# Nanobody design against an archaeal HNH endonuclease

The nanobody covers a surface of this archaeal HNH endonuclease where lysine-bearing strands, two loops and parts of neighbouring helices meet.

Target sequence: MSCYHLIKIKKSTNPDKKLMAIFEDCHTDRRKTVHFGAAGMSDYTIHKDPERKKRYMTRHKSRENWRDPTSAGALSRWILWNKPGLRASIADYKKRFNL

Starting nanobody: QVQLQESGGGLVQAGGSLRLSCAASGRTSSTNAMGWFRQAPGTEREFVAAIIVRSGRTYYADSVKGRFTISIDKAKNTVYLQMNSLKPEDTAVYYCAALVLSEDVQSTIYWGQGTQVTVSS

A model of the two together, with the target as the first chain:
């Protein structure tokens, strides 16, 4: 049974990624770090353009598992391409996945 | 705490070239990315190009790919936008932007005052 707690979302230590999420396995206390989002100014929390968000969703939906909260695709979708604000998107991500 | 100063705007004929510069000062060591946005009268400010300060990786709007090139001189804290094959629809005020992303994931964008680019047909 896969279960993870979200420990923290913070600036990525990978210079090509924007953020990283740190998870802890509910059973083993082992940690999992997922780097996500292109570092830059092109995500929805920056440009706030609904048409660019729509094109992003069309390109990525069939290739990513947006229902797995620990996947890089889901993290990008729900934190960087969800609401026009970063903090609001993080709050919604946590609520959506009960984290 | 980042100040941005653009230069290099002007009037140019269609098909011509122009190079914009943006000098950054202040607490530039915390800057994650620098880039350019533009705004034509009656429109929203739109993304043009960005460069990641640490990696040098670049991003472009589809409308400018292949014509515009962004680059950075880290020693001078200056970002450049080389604009080639200019079209009348590139006419806009061009704004330099700097993105600072804090460790607690607050993002702040600092803006320059803008430089006018006018492309005549």
């Amino acid at each position: 049974m896969s279960c993870y707690h979200l420990i923290k979302i913070k600036k990525s230590t990978n210079p090509d990624k924007k953020l990283m999420a740190i998870f802890e396995d509910c059973h083993t206390d082992r940690r999992k770090t997922v780097h996500f989002g292109a570092a830059g100014m092109s995500d929805y929390t920056i440009h706030k353009d609904p048409e660019r968000k729509k094109r992003y969703m069309t390109r990525h939906k069939s290739r990513e598992n947006w229902r797995d909260p620990t996947s890089a695709g889901a993290l990008s979708r729900w934190i960087l391409w969800n609401k026009p604000g970063l903090r609001a998107s993080i709050a919604d991500y946590k609520k959506r996945f009960n984290l | 705490q980042v100040q941005l100063q653009e230069s290099g705007g002007g009037l140019v004929q269609a098909g011509g070239s122009l190079r914009l510069s943006c000098a950054a000062s202040g607490r530039t060591s915390s800057t994650n990315a620098m880039g350019w946005f533009r705004q034509a009268p009656g429109t929203e400010r739109e993304f043009v190009a960005a460069i990641i300060v640490r990696s040098g990786r670049t991003y472009y709007a589809d409308s400018v790919k292949g014509r515009f090139t962004i680059s950075i001189d880290k020693a001078k804290n200056t970002v450049y936008l080389q604009m080639n094959s200019l079209k009348p629809e590139d006419t806009a005020v061009y704004y330099c932007a700097a993105l600072v992303l804090s460790e607690d994931v607050q993002s702040t964008i600092y803006w320059g005052q803008g430089t006018q680019v006018t492309v005549s047909s």

Numbering runs sequentially along each chain, not by an antibody scheme. Initially, binder Ala33, Phe37, Phe47, Ala50 and Leu99 surround target Met41, while CDR3 also reaches the strands and helices.

All structures and mutational effects here come from computation rather than experiment. Each mutant is built on and compared with the working design, the best nanobody so far.

## Mutant 1

p.Ser30Asp/p.Asn32Leu/p.Val105Leu is predicted to be beneficial and becomes the working design. In CDR1, two largely idle positions engage: Asp30 forms a salt bridge with target Lys11, and Leu32 lies against target Lys18 and Ala39. In CDR3, Leu105 keeps target Lys10 but trades Leu19 and Leu86 for Ile9. Charge pairing and nonpolar packing may both contribute.

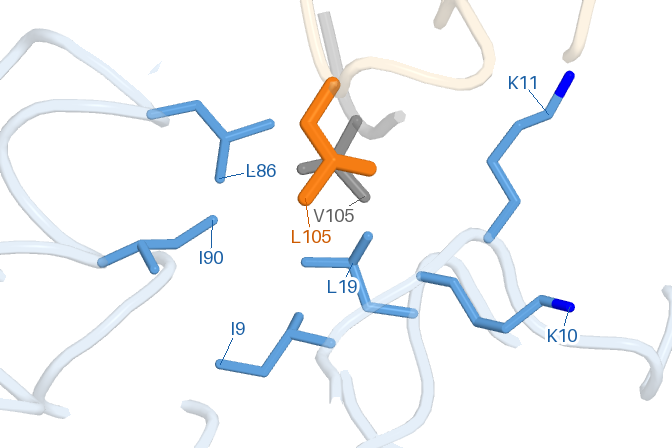
p.Val105Leu, with the old side chain gray, the new one orange, and target residues including Ile9, Lys10 and Leu19 blue. In every panel, a dashed line is a polar contact in that particular model; only those that persist from model to model count as bonds in the text.

## Mutant 2

p.Arg57Leu/p.Leu101Asn/p.Glu103Tyr is predicted to be strongly deleterious, yielding no reliable complex. CDR2 Arg57 only grazes target Asp16, but CDR3 holds target Lys11 through packing and a backbone hydrogen bond from Leu101 and a salt bridge from Glu103. Losing hydrophobicity and negative charge there plausibly loosens that grip.

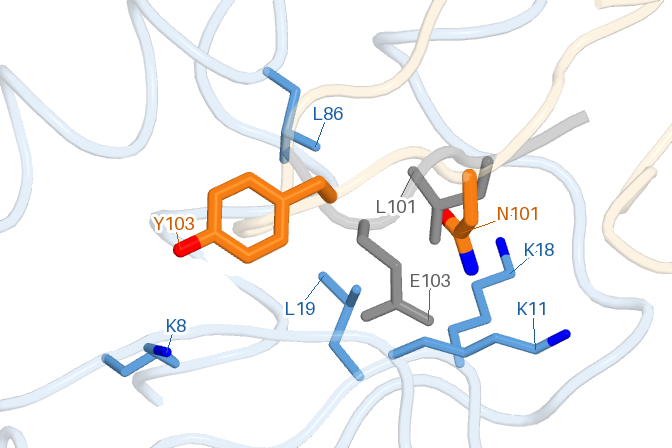
p.Leu101Asn/p.Glu103Tyr beside target Lys11, Lys18 and Leu19.

## Mutant 3

A strongly deleterious effect is predicted for p.Leu32Pro/p.Ala97Leu/p.Ser102Gly, which cannot be placed with confidence. Beforehand, Leu32 meets target Lys18 and Ala39, CDR3 Ala97 meets target Met41, and Ser102 brushes target Lys11. Proline and glycine could disturb the loops, while leucine could crowd the methionine.

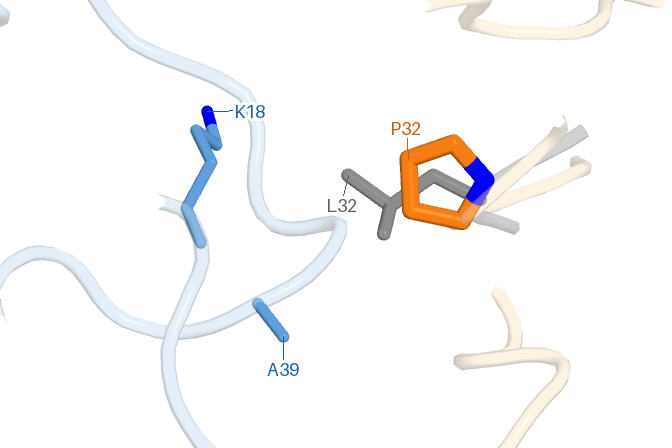
p.Leu32Pro with target Lys18 and Ala39.

## Mutant 4

p.Ile52Ala/p.Ala98Leu/p.Leu99Tyr is predicted to be beneficial, and all three mutations carry forward. CDR2 Ala52 only skims target Ala39, where isoleucine packed, and CDR3 position 98 loses its faint touch on target Met41. Tyr99 keeps target Ile46 and exchanges Met41 for Lys18.

Elsewhere, binder Tyr59 gains target Gly40 and Met41, and Leu101 gains target Leu19, although Ala33 leaves target Met41 and Asp104 loses its backbone hydrogen bond to target Arg87. The benefit may reflect this broad repacking.

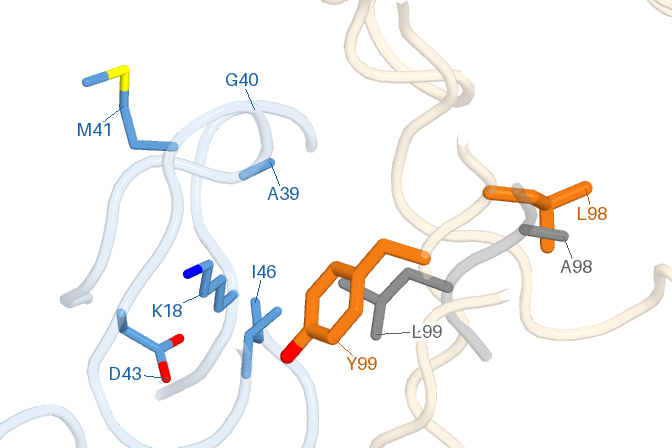
p.Ala98Leu/p.Leu99Tyr near target Lys18, Met41 and Ile46.

## Mutant 5

The CDR3 pair p.Ser102Thr/p.Gln106Tyr, predicted to be beneficial, is also kept. Position 102 still hardly reaches target Lys11, and Tyr106 gives up glutamine's packing against target Arg87. Binder Asp104 regains its backbone hydrogen bond to that arginine, while Asp30 loses its salt bridge. These contacts do not clearly explain the gain.

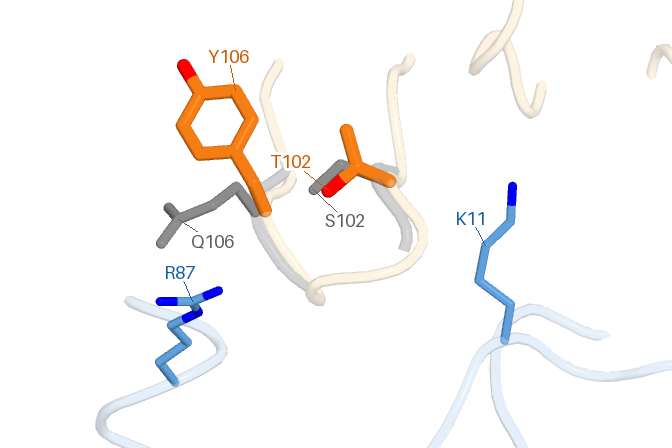
p.Ser102Thr/p.Gln106Tyr with target Lys11 and Arg87.

## Mutant 6

For p.Tyr99Asp/p.Ile109Met, the prediction is strongly deleterious, with no dependable binding mode. In the working design, Tyr99 now rests on target Ser42, and CDR3 Ile109 on target Ile46. Replacing an aromatic ring with a short, charged group may be costly, though methionine could contribute.

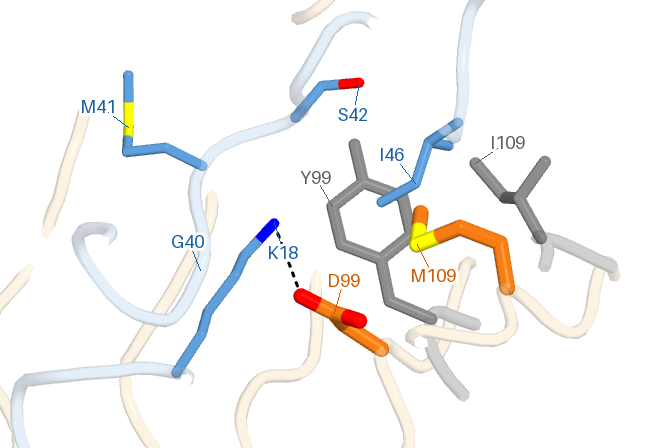
p.Tyr99Asp/p.Ile109Met near target Met41, Ser42 and Ile46.

## Mutant 7

p.Leu32Phe/p.Arg54Pro is predicted to be severely deleterious, leaving the nanobody's placement uncertain. Proline removes a CDR2 arginine that hydrogen-bonds to the backbone of target Ser12 and leans on Pro15. Phenylalanine may also be too bulky for leucine's place against target Lys18 and Ala39.

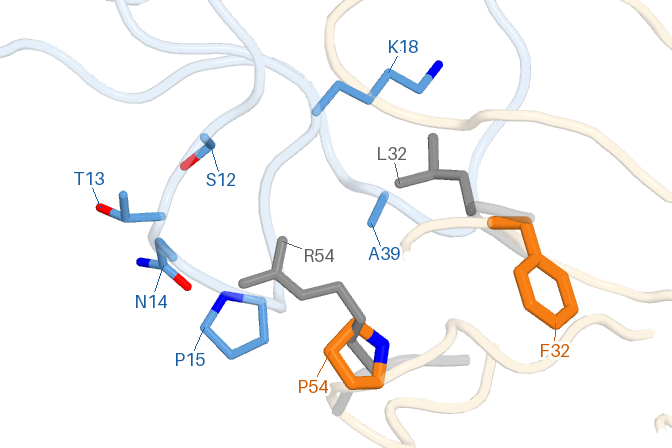
p.Leu32Phe/p.Arg54Pro overlaid on the working design's pose, near target Ser12, Pro15, Lys18 and Ala39.

## Mutant 8

Together, p.Ser55Phe/p.Glu103Phe/p.Leu105Tyr are predicted to be strongly deleterious, and no credible complex emerges. Phenylalanine can reproduce neither the hydrogen bond from CDR2 Ser55 to target Asp16 nor the salt bridge from Glu103 to target Lys11. Tyrosine may also fit poorly where Leu105 meets target Ile9 and Lys10.

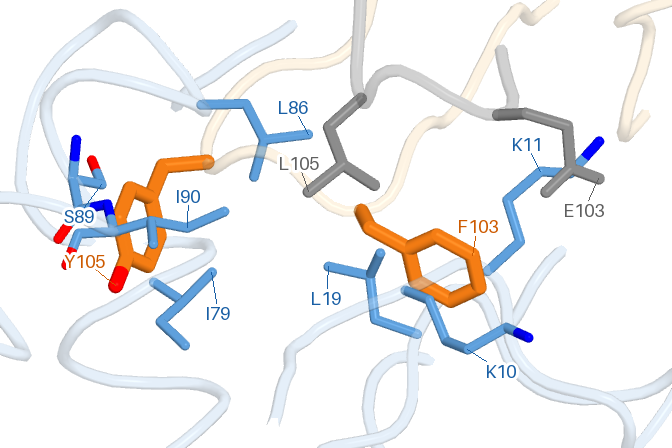
p.Glu103Phe/p.Leu105Tyr overlaid on the working design's pose, near target Lys10, Lys11 and Leu86.

## Mutant 9

p.Tyr99Arg/p.Thr102Ile is predicted to be highly deleterious, with no trustworthy docking. Tyr99 contacts target Ser42, whereas Thr102 scarcely touches target Lys11. Arginine might be repelled by nearby target Lys18, but mutant 6 carries the opposite charge, so loss of the ring is a simpler shared explanation.

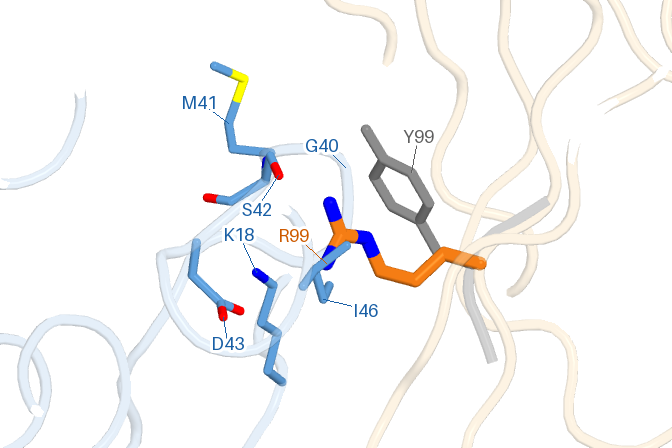
p.Tyr99Arg overlaid on the working design's pose, near target Lys18, Ser42 and Ile46.

## Mutant 10

A deleterious effect is predicted for p.Tyr59Phe/p.Thr102Ser. CDR2 Phe59 retains target Gly40 and Met41 and adds Ala38, position 102 stays marginal to target Lys11, and binder Asp30 recovers its salt bridge. The contacts leave the decline unexplained.

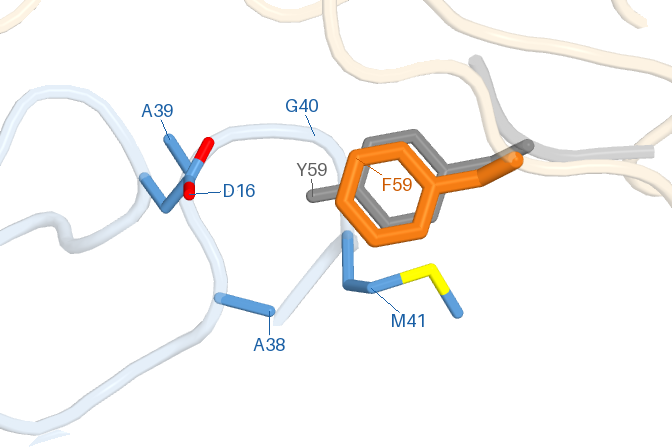
p.Tyr59Phe beside target Ala38, Gly40 and Met41.

## Mutant 11

p.Thr31Ile/p.Ser107Ile is predicted to be beneficial and joins the working design. CDR1 position 31 has no lasting target contact either way. CDR3 Ile107 nestles against target Lys18, Thr45, Ile46 and Leu86, where serine only skimmed the last three. A branched hydrocarbon plausibly suits this largely nonpolar patch, though its effect is not isolated. Binder Asp30 also regains its salt bridge, and Tyr99 adds target Gly40.

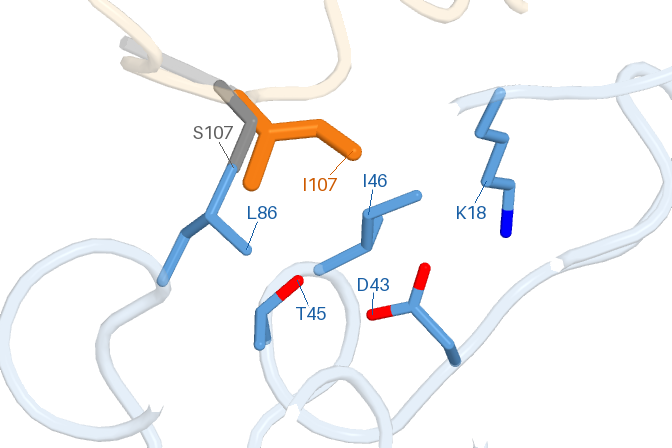
p.Ser107Ile among target Lys18, Thr45, Ile46 and Leu86.

## Mutant 12

On its own, p.Tyr59Asp is predicted to be strongly deleterious, and the complex cannot be modelled reliably. The tyrosine ring covers target Gly40 and Met41. Aspartate probably offers too little surface and brings an unpaired charge beside the methionine.

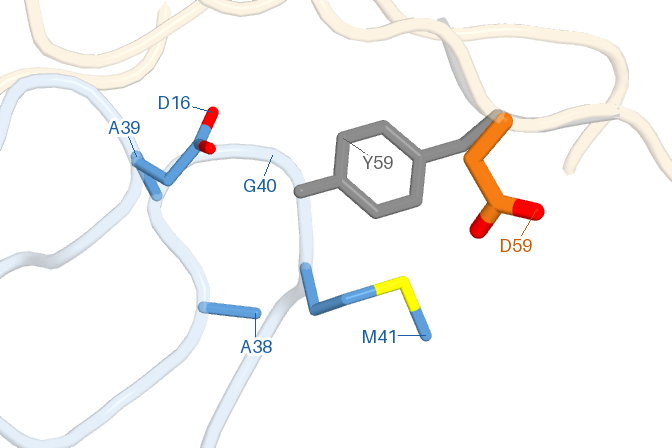
p.Tyr59Asp overlaid on the working design's pose, near target Asp16, Gly40 and Met41.

## Mutant 13

p.Leu101His/p.Ile107Phe is predicted to be severely deleterious, with no convincing bound arrangement. Leu101 normally sits against target Lys11, Lys18 and Leu19, and Ile107 against target Lys18, Thr45, Ile46 and Leu86. Flat, rigid rings may not fit spaces that suit branched aliphatic chains.

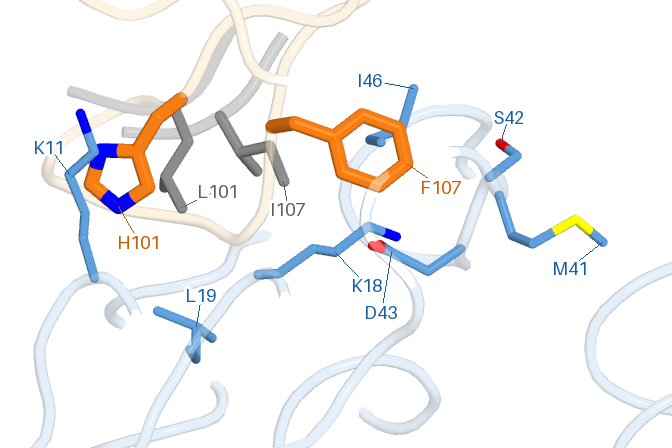
p.Leu101His/p.Ile107Phe overlaid on the working design's pose, near target Lys11, Lys18, Leu19 and Ile46.

## Mutant 14

The single mutation p.Leu101Tyr is predicted to be strongly deleterious. Tyrosine still touches target Lys11 and hydrogen-bonds to the Lys18 backbone, but loses leucine's backbone bond to Lys11 and its packing with Lys18 and Leu19. Binder Leu32, Arg54 and Tyr99 also lose contacts. Framework Arg45 and Phe47 gain some, while Glu44 approaches the like-charged target Asp49, suggesting that the larger ring shifts the whole nanobody.

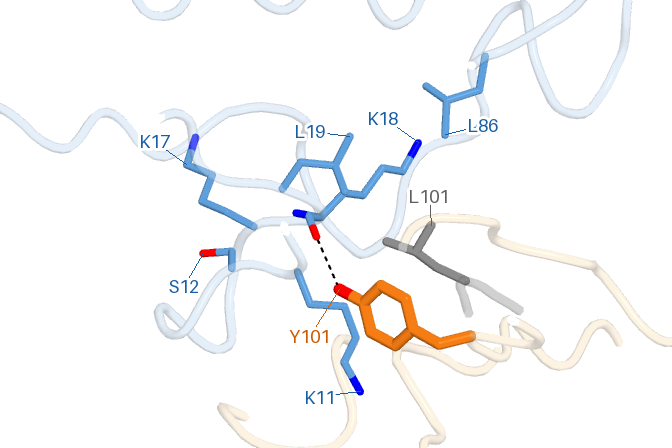
p.Leu101Tyr with target Lys11, Lys18 and Leu19.

## Mutant 15

The single mutation p.Ile109Ala is predicted to be beneficial and is retained. Alanine keeps little of isoleucine's contact with target Ile46. Binder Ala52 settles against target Ala39, while Tyr99 leaves target Gly40. Less bulk may let the loops seat better, but the contacts give no firm explanation.

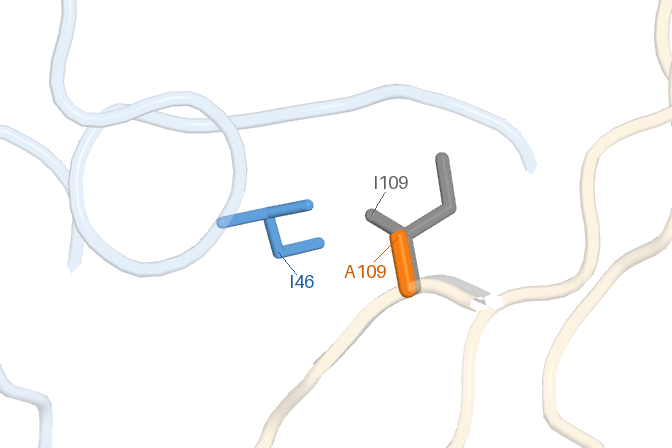
p.Ile109Ala beside target Ile46.

## Mutant 16

For p.Asp30Tyr/p.Tyr59Leu/p.Asp104Thr, the predicted effect is strongly deleterious, with no well-defined complex. The mutations remove Asp30's salt bridge to target Lys11 and the ring covering target Gly40 and Met41. Asp104's backbone hydrogen bond to target Arg87 may also suffer. Any of these could matter.

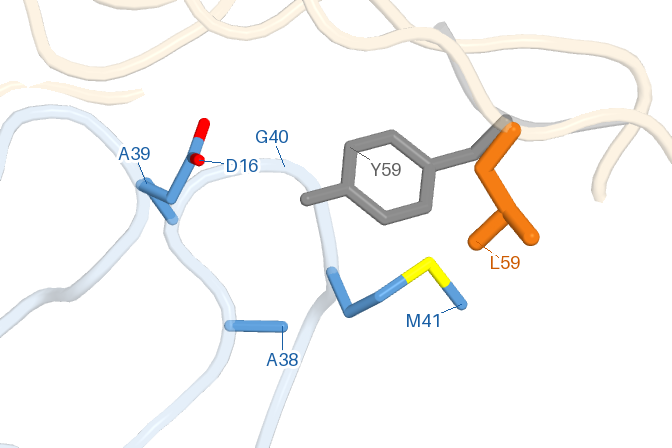
p.Tyr59Leu overlaid on the working design's pose, near target Gly40 and Met41.

## Mutant 17

p.Arg54Tyr/p.Tyr106Arg is predicted to be deleterious. Tyr54 loses the hydrogen bond to the backbone of target Ser12 and only brushes Pro15. Tyr106, by now resting against target Arg87, becomes a positive charge beside it. Both the lost bond and repulsion are plausible causes.

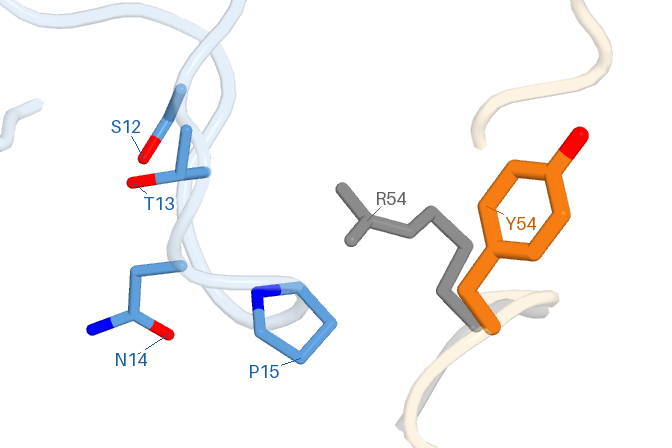
p.Arg54Tyr along target Ser12 to Pro15.

## Mutant 18

A deleterious effect is predicted for p.Leu32Tyr. Tyrosine keeps leucine's contacts with target Lys18 and Ala39, but binder Ala33, Ala52 and Tyr99 lose target Gly40, Ala39 and Ser42, respectively. The ring may prop the nanobody away from this loop.

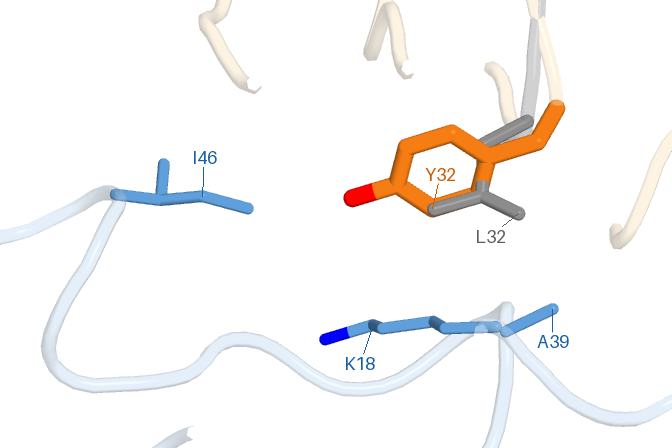
p.Leu32Tyr with target Lys18, Ala39 and Ile46.

## The final design and the target's preferences

The best design is mutant 15, which also carries the mutations of mutants 1, 4, 5 and 11. It is predicted to be far better than the start, with a confidently modelled interface.

Final nanobody: QVQLQESGGGLVQAGGSLRLSCAASGRTSDILAMGWFRQAPGTEREFVAAIAVRSGRTYYADSVKGRFTISIDKAKNTVYLQMNSLKPEDTAVYYCALYVLTEDLYITAYWGQGTQVTVSS

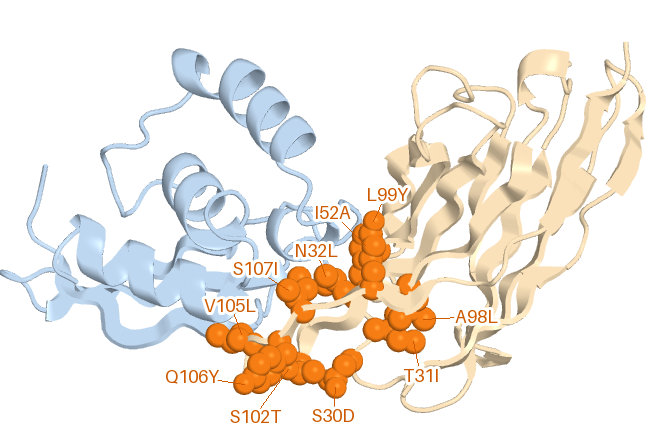
The final complex, with the target pale blue, the binder pale orange and side chains that differ from the start as orange spheres.

The predictions favor aliphatic side chains on the target's nonpolar patches and lysine stems: Leu32 on target Lys18 and Ala39, Leu101 on target Lys11, Lys18 and Leu19, Leu105 on target Ile9 and Lys10, and Ile107 on target Thr45, Ile46 and Leu86. Tyrosine appears to suit binder position 59, over target Gly40 and Met41, and position 99, over target Ser42 and Ile46.

Favored polar contacts pair Asp30 and Glu103 with target Lys11, Arg54 with target Ser12, Ser55 with target Asp16, and Asp104 with target Arg87. Binder positions 52 and 109 can stay small.

The clearest things to avoid, each tested alone, are tyrosine at binder position 32 or 101 and aspartate at 59. Combined mutations also argue, less directly, against charge at 99, arginine at 106, proline at 32 or 54, and aromatic rings at 103, 105 or 107.